# Nanobody replacements at the surface of a DUF4248 protein

The target is a DUF4248 domain-containing protein from Spirosoma arboris, possibly just one domain of it. Structures and binding outcomes here are all computed, and none has been tested by experiment.

Target sequence: MALYKYRACFMTDIAKRAGYNDVTLFQCCLTPDDWIEMIKLGWVPYRKKMNPPVVQYLMDKFVPGYDH

Starting nanobody: QVQLVESGGGSVQAGGSLRLSCAASGSTDNLVFRGWFRQAPGKEREGVAALISGADPTYYANSVKGRFTVSLDNAKNTVYLQMNSLKPEDTALYYCAAVRVLEESEYYTTATLYWGQGTQVTVSA

This is the structural model for those sequences.
């Protein structure tokens, strides 16, 4: 059973939680390995609101300890 | 079924240039990721440069920014890596990689990662 801690949200939401004012600056921190994993978890270019598996991956990596 | 074939590797003196090509063939629809990795002996593989559909900006590793340029020719299904001002530390086996998305839903994606065979780049001092 796959239970995810975070609901779907936008890349800008995660960038803000990670302390970036500009989502482009946050995206520069994403490596090719990160992108491959995100795509395998359900990221696609035409869905701006990222699905929970992708959000959990990014939150776990870039915003550890976020409990809210 | 995607086949990736790299070419353009070789030996060059420091300061020189090479252009790598990665031609994709087969079922090449929905390639969302196209990029280059490299691995030197005794080191872990690292991402060098990548193009992600619908994402901005293009990724470059800090060690190659300003020297390497990744580009795509959609008509030929070929991604290029232009490598300028080469340094001995750029010596590595260079791989291209692509990810094809077959099916996606809110909770999962059927996606396949494809790798090329690798092409050697050797930069002598």
């Amino acid at each position: 059973m796959a239970l995810y801690k975070y609901r779907a949200c936008f890349m800008t939401d995660i960038a803000k939680r990670a302390g970036y004012n500009d989502v482009t600056l946050f995206q520069c921190c994403l490596t090719p390995d990160d992108w491959i994993e995100m795509i395998k978890l359900g990221w696609v270019p035409y869905r701006k609101k990222m699905n929970p598996p992708v959000v959990q991956y990014l939150m776990d990596k870039f915003v550890p300890g976020y409990d809210h | 079924q995607v086949q990736l074939v790299e070419s353009g590797g070789g030996s060059v003196q420091a300061g020189g240039s090479l252009r790598l090509s990665c031609a994709a063939s087969g079922s090449t629809d929905n390639l969302v990721f196209r990029g280059w990795f490299r691995q030197a002996p005794g080191k872990e593989r690292e991402g060098v440069a990548a193009l992600i559909s619908g994402a901005d900006p293009t990724y470059y590793a800090n060690s190659v920014k300003g020297r390497f340029t990744v580009s795509l020719d959609n008509a030929k299904n070929t991604v290029y890596l232009q490598m300028n001002s080469l340094k001995p530390e750029d010596t590595a086996l260079y791989y291209c990689a692509a990810v094809r998305v077959l099916e996606e839903s809110e909770y999962y994606t059927t996606a396949t990662l494809y790798w090329g065979q690798g092409t050697q780049v050797t930069v002598s001092a």

Numbering runs sequentially along each chain and follows no antibody scheme.

The starting binder covers a helical face of the target (P32, W35, I36, I39) and the following loop (G42 to R47). In CDR1, F33 rests on the helix while V32 spans helix and loop. In CDR2, I52 meets target W35 and W43, and S53 meets P45. Framework R45 forms a salt bridge with target D33, and CDR3 reaches from I36 to N51. This design is the first running best.

## 1. T109N

Against the running best, the T109N variant is predicted to bind about equally well. In CDR3, T109 hydrogen-bonds to the backbone of target G42, whereas asparagine bonds to that of I39 and lies against G42. One polar link seems simply to stand in for another, and the replacement is not kept.

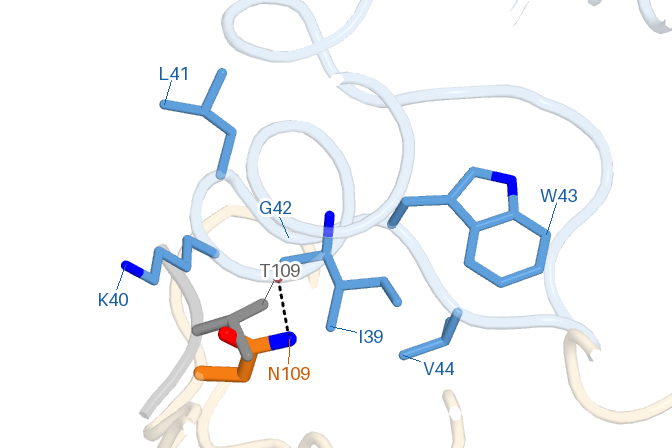
T109N beside target I39 to V44, with the old side chain gray, the new one orange and target residues blue. Dashes in these pictures mark polar contacts in a single prediction; only those that persist from model to model count as bonds in the text.

## 2. E103P

Within the binder, E103P leaves predicted affinity about the same. CDR3's E103 has no steady target contact, and proline only grazes target Y46. Binder E104 loses its hold on V44 and Y46, while A111 gains I39, perhaps in compensation. The starting design stays.

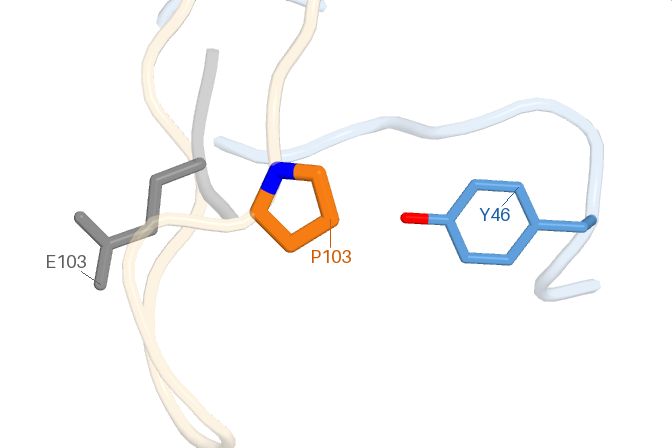
E103P with target Y46.

## 3. A55T, T109N, A111V

A55T, T109N and A111V together render the binder more potent in the prediction. In CDR2, position 55 moves from target W35 to W43. In CDR3, N109 gives up threonine's bond to G42 and only brushes V44, while valine at 111 settles onto I39 and K40, which alanine hardly reached. Binder E103 also gains a hydrogen bond to Y46 and a salt bridge with R47. Fuller nonpolar packing may help, but the credit cannot be divided. All three replacements enter the running best.

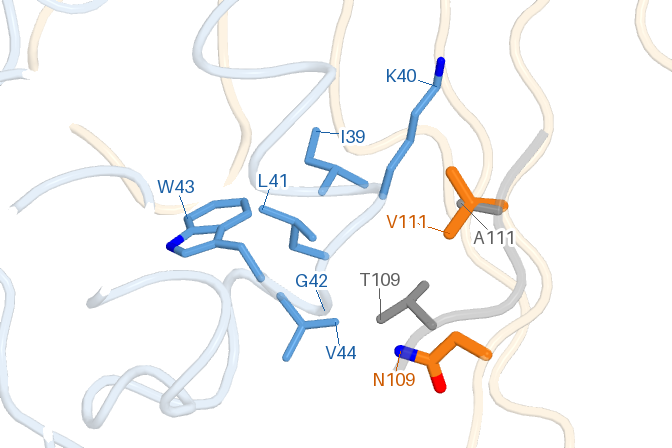
T109N and A111V beside target I39 to V44.

## 4. F33I

Per the model, F33I probably lowers affinity. Phenylalanine covers target P32, W35 and I36; isoleucine keeps the latter two and reaches I39, but leaves P32. Binder E103 also loses its hydrogen bond to Y46. The broad ring likely fits this helical face better than a compact, branched side chain, and F33 stays.

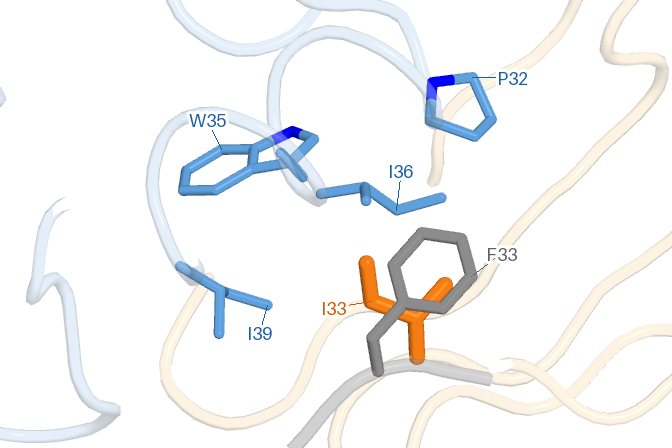
F33I with target P32, W35, I36 and I39.

## 5. V32I, I52D, V101I, V111Y

The variant with V32I, I52D, V101I and V111Y is predicted to bind worse than the running best, and it docks differently. Position 32 moves from target I39 and P45 to Q27 and W35, and CDR3's I101 just reaches Q27. Y111 leaves I39 and K40 for M11, Q27, W35 and W43, pairing its backbone with Y46. D52 abandons W35 and W43, plausibly because a carboxylate suits those rings poorly, though no single cause is isolated. None is kept.

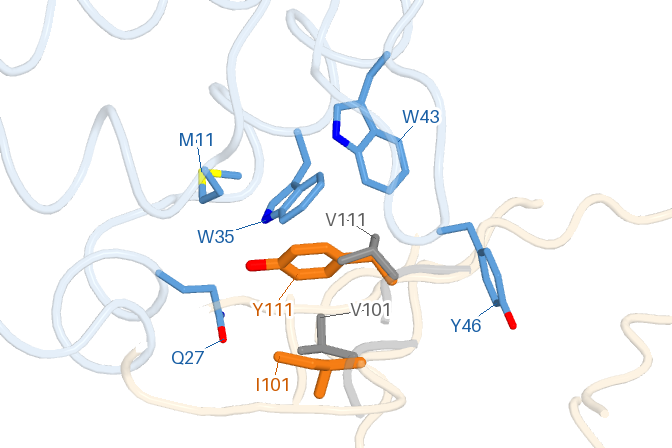
V111Y and V101I with target M11, Q27, W35, W43 and Y46, the old binder laid onto the new pose.

## 6. I52T, T55G, P57F

Within CDR2, the combination of I52T, T55G and P57F sharply decreases predicted affinity. T52 still meets target W35 and W43, but G55 loses threonine's contact with W43. F57 extends beyond proline's partner Q27 onto both tryptophans, and the pose shifts. The added ring may displace the loop while its smaller neighbours supply less nonpolar surface. The running best stands.

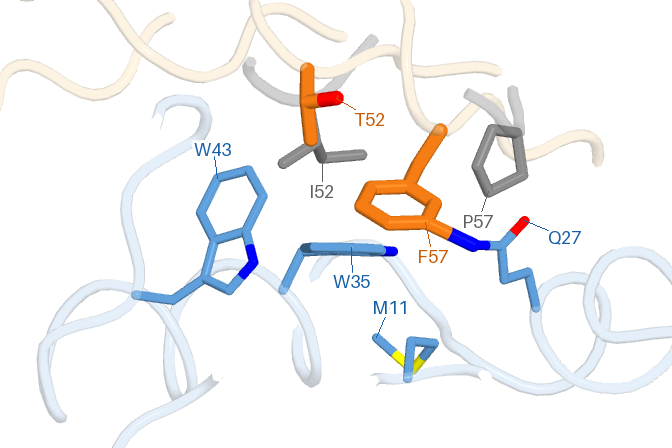
P57F and I52T with target M11, Q27, W35 and W43, the old binder laid onto the new pose.

## 7. V32I, F33V, I52L, L113Y

V32I, F33V, I52L and L113Y render the binder far less potent in the prediction. The original residues cover the target helix, W43 and P45, with CDR3's L113 on I36. The variant has no reliable placement, so its contacts cannot be read. Reshaping so much of the hydrophobic surface at once may spoil the fit, and the design is dropped.

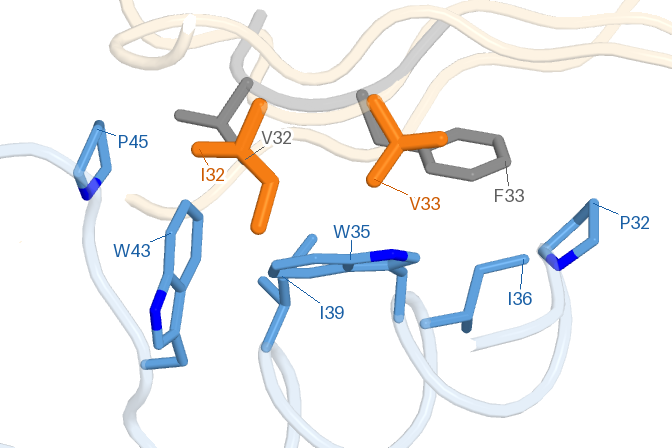
F33V and V32I with target P32, W35, I36, I39, W43 and P45, the variant laid onto the earlier pose.

## 8. F33L, I52W, S53Q, E103L

Per the model, F33L, I52W, S53Q and E103L probably lower affinity greatly. Again the docking is too uncertain to interpret. The set removes the ring on the target helix, enlarges the residues facing W35, W43 and P45, and deletes the charge paired with R47. Any of these could contribute, and none goes forward.

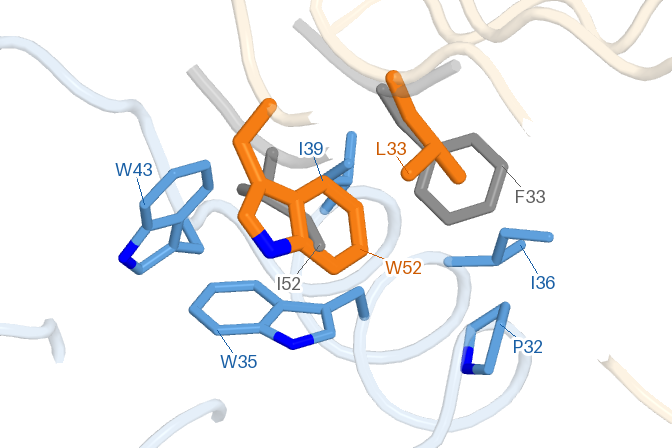
F33L and I52W with target P32, W35, I36, I39 and W43.

## 9. F33Y, I52M, T55A, N109G

Compared with the running best, the F33Y, I52M, T55A and N109G variant is predicted to bind far worse. No trustworthy pose emerges. Tyrosine adds a hydroxyl where F33 meets nonpolar helix residues, and methionine is more flexible than I52 on the target's tryptophans. Positions 55 and 109, previously at W43 and near V44, both shrink. Their separate effects are unknown, and the design is set aside.

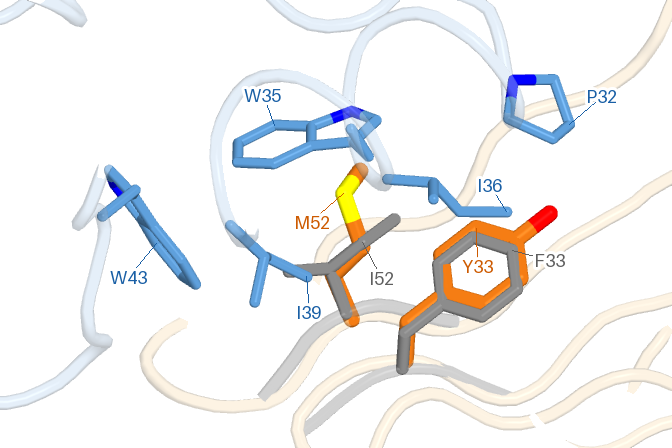
F33Y and I52M with target P32, W35, I36, I39 and W43, the variant laid onto the earlier pose.

## 10. E103P

Within the running best from design 3, E103P increases predicted affinity. Glutamate's hydrogen bond to target Y46 and salt bridge with R47 give way to a faint touch on Y46. Elsewhere, binder G47 gains a backbone hydrogen bond to D33, and Y59 moves from T31 and P32 to Q27 and W35. Proline may restrain CDR3 and help the binder reseat, but its neutral result in design 2 shows that the background matters. E103P is carried forward.

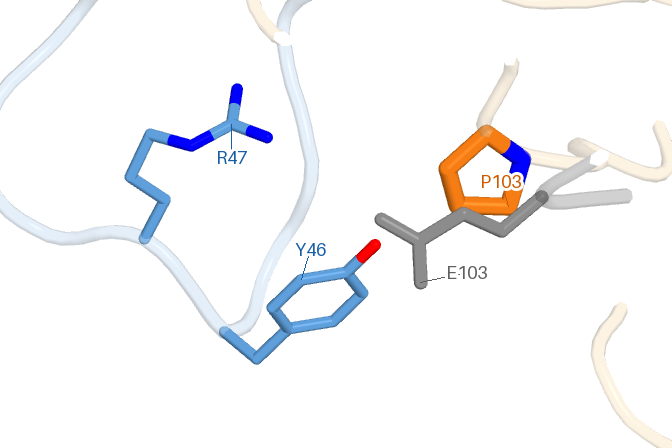
E103P with target Y46 and R47.

## 11. S53I

S53I renders the binder far less potent in the prediction. Serine sits against target P45, whereas the larger isoleucine only skims it. Binder G47 and K65 lose their hydrogen bonds to D33 and the C28 backbone. The drop may reflect this wider reseating, since the local change hardly explains it. The running best is unchanged.

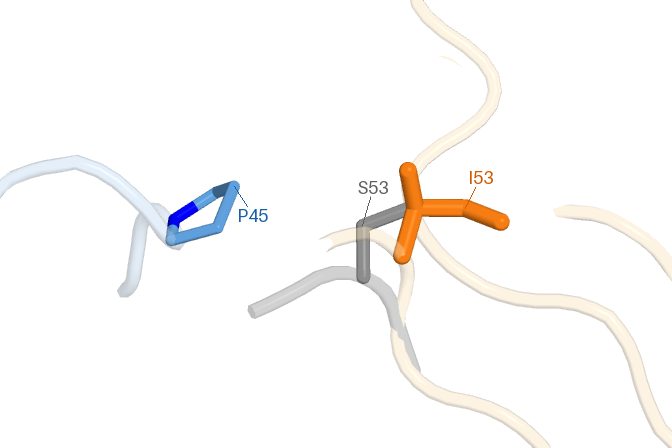
S53I with target P45.

## 12. F33L, T55G, P103E, E106G

Per the model, F33L, T55G, P103E and E106G probably lower affinity by a wide margin. Position 33 trades target P32 and I36 for W35 and I39, and G55 loses both tryptophans. E103 finds no steady partner, while CDR3's G106, previously out of contact, grazes R47 and N51. The pose shifts and binder G47 releases D33. Weaker central packing is a plausible cause, and none is kept.

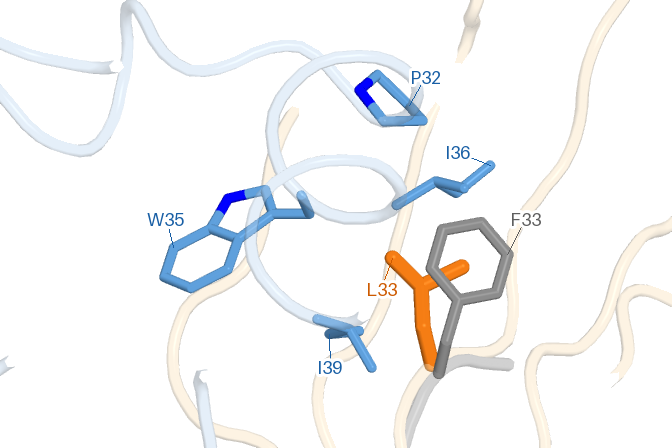
F33L with target P32, W35, I36 and I39.

## 13. V101I

The V101I variant is predicted to bind about as well as the running best. Valine lies at the edge of target I39 and V44, and isoleucine's extra carbon brings it properly against V44. This peripheral contact apparently adds little, so V101 stays.

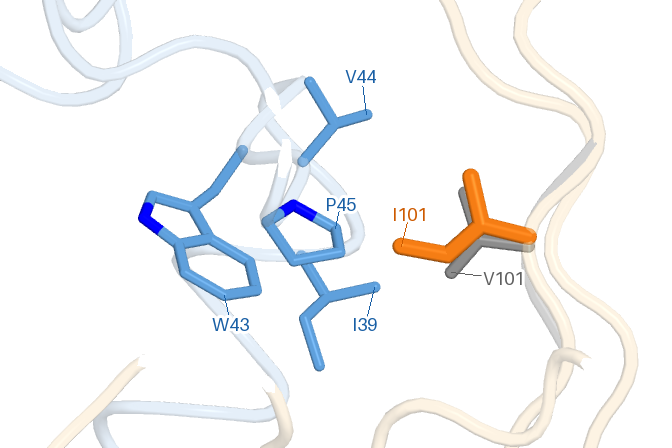
V101I with target I39, W43, V44 and P45.

## 14. S53I, D56G, S105T

Within the binder, S53I, D56G and S105T markedly decrease predicted affinity. The contact with target P45 loosens again, while positions 56 in CDR2 and 105 in CDR3 have no steady partner before or after. Binder V32 loses W43, F37 loses I36 and G47 loses its bond to D33. The regained salt bridge from binder R45 to D33 seems insufficient to compensate, and the design is dropped.

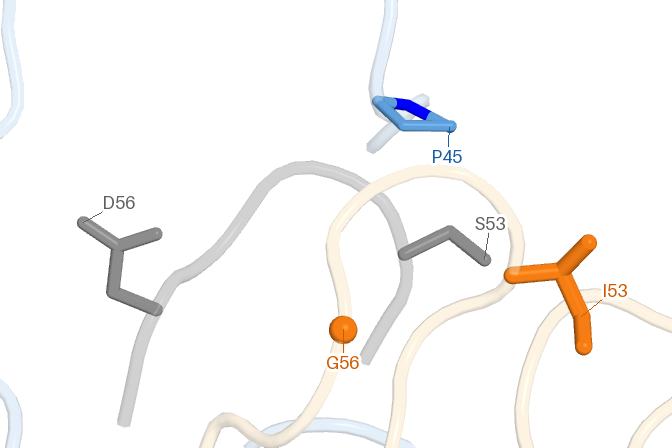
S53I and D56G with target P45.

## 15. S105T

S105T alone renders the binder less potent in the prediction. Neither side chain steadily touches the target, so direct contacts offer no explanation. Binder G47 loses D33 and Y59 returns to T31 and P32, suggesting an indirect effect on seating. The running best stands.

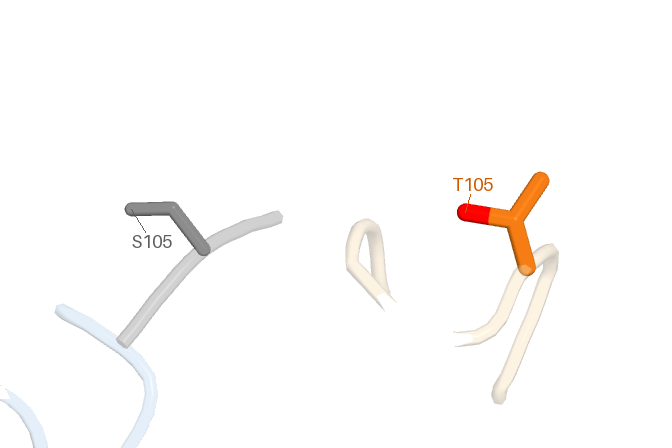
S105T, with the old binder laid onto the new pose and no target residue close enough to draw.

## 16. S53I, D56G, T58R, S105T

Per the model, S53I, D56G, T58R and S105T probably boost affinity. I53 only brushes target W43 and P45, and the other three positions remain without steady partners. Binder Y107 gains Y4, N109 forms a backbone hydrogen bond with K40, and G47 keeps D33. Only T58R, in CDR2, separates this from design 14, so arginine makes the difference in this background. Its contacts do not show why; loop shape or overall charge may be involved. All four enter the running best.

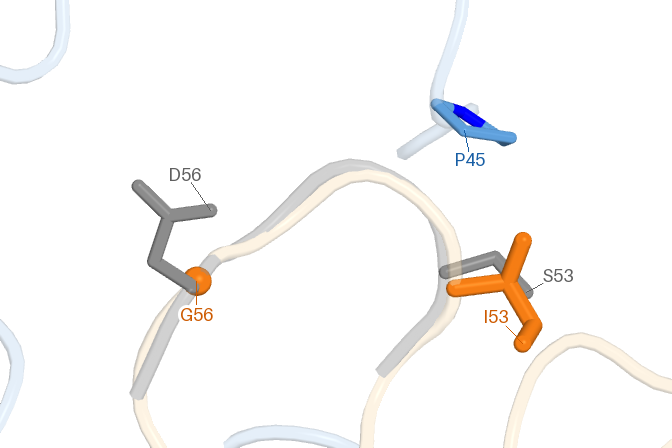
S53I and D56G with target P45.

## 17. L113W

Against the running best, the L113W variant is predicted to bind about equally well. L113 by now has no steady contact, and tryptophan reaches target I36. However, binder F37 loses I36 and V111 loses K40, so the bulk seems only to redistribute packing. L113 stays.

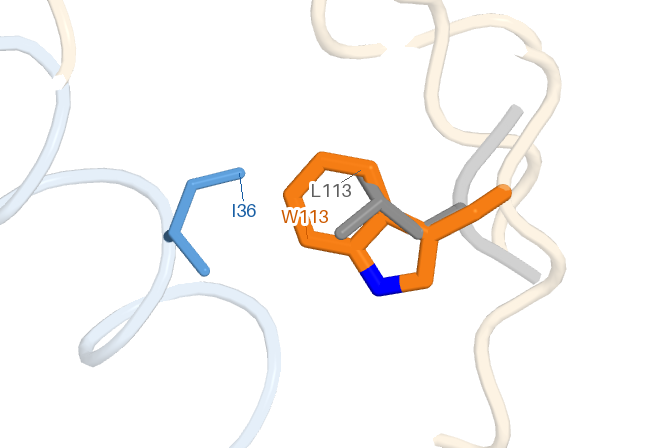
L113W with target I36.

## The resulting binder

Design 16 is the overall best, with a confidently modelled interface and far better predicted binding than the start. It carries S53I, A55T, D56G, T58R, E103P, S105T, T109N and A111V.

Final sequence: QVQLVESGGGSVQAGGSLRLSCAASGSTDNLVFRGWFRQAPGKEREGVAALIIGTGPRYYANSVKGRFTVSLDNAKNTVYLQMNSLKPEDTALYYCAAVRVLPETEYYNTVTLYWGQGTQVTVSA

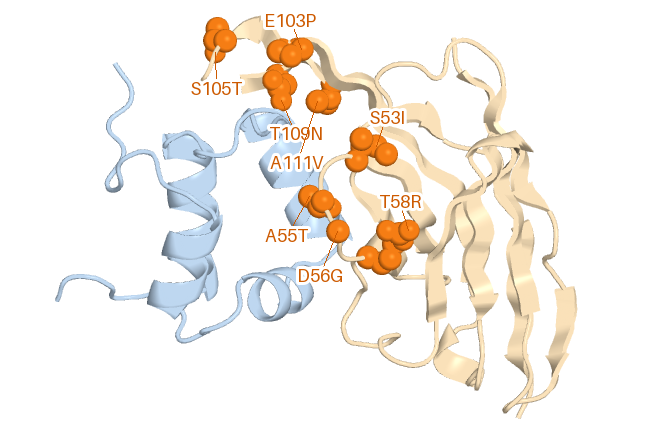
The final complex, with the target pale blue, the binder pale orange and side chains that differ from the start as orange spheres.

## What this target wants

The predictions favor close nonpolar packing on the target's helix and adjoining loop. Binder F33 lays a ring across P32, W35, I36 and I39, and every design replacing it fares worse. I52 and T55 supply branched side chains to W35 and W43, although neither is tested alone. Aliphatic V32 covers W43 and P45, while aromatic F37 and Y59 cover I36 and the Q27, L30 and W35 patch.

Around this core, the favored design bonds binder G47 to D33 and K65 to the C28 backbone. Polar N109 engages the backbone of I39, K40 and W43, V111 rests on K40, and Y107 reaches Y4, P52 and P53. Proline at 103 is favored once T55, N109 and V111 are present, even at the cost of a salt bridge.

The predictions argue against replacing F33, reworking I52 along with other core positions, or cutting position 55 to glycine within such sets. Extra bulk at 101 or 113 brings no predicted gain. I53 and T105 are each unfavorable alone and are favored only in the combination with G56 and R58, so that group is best kept together.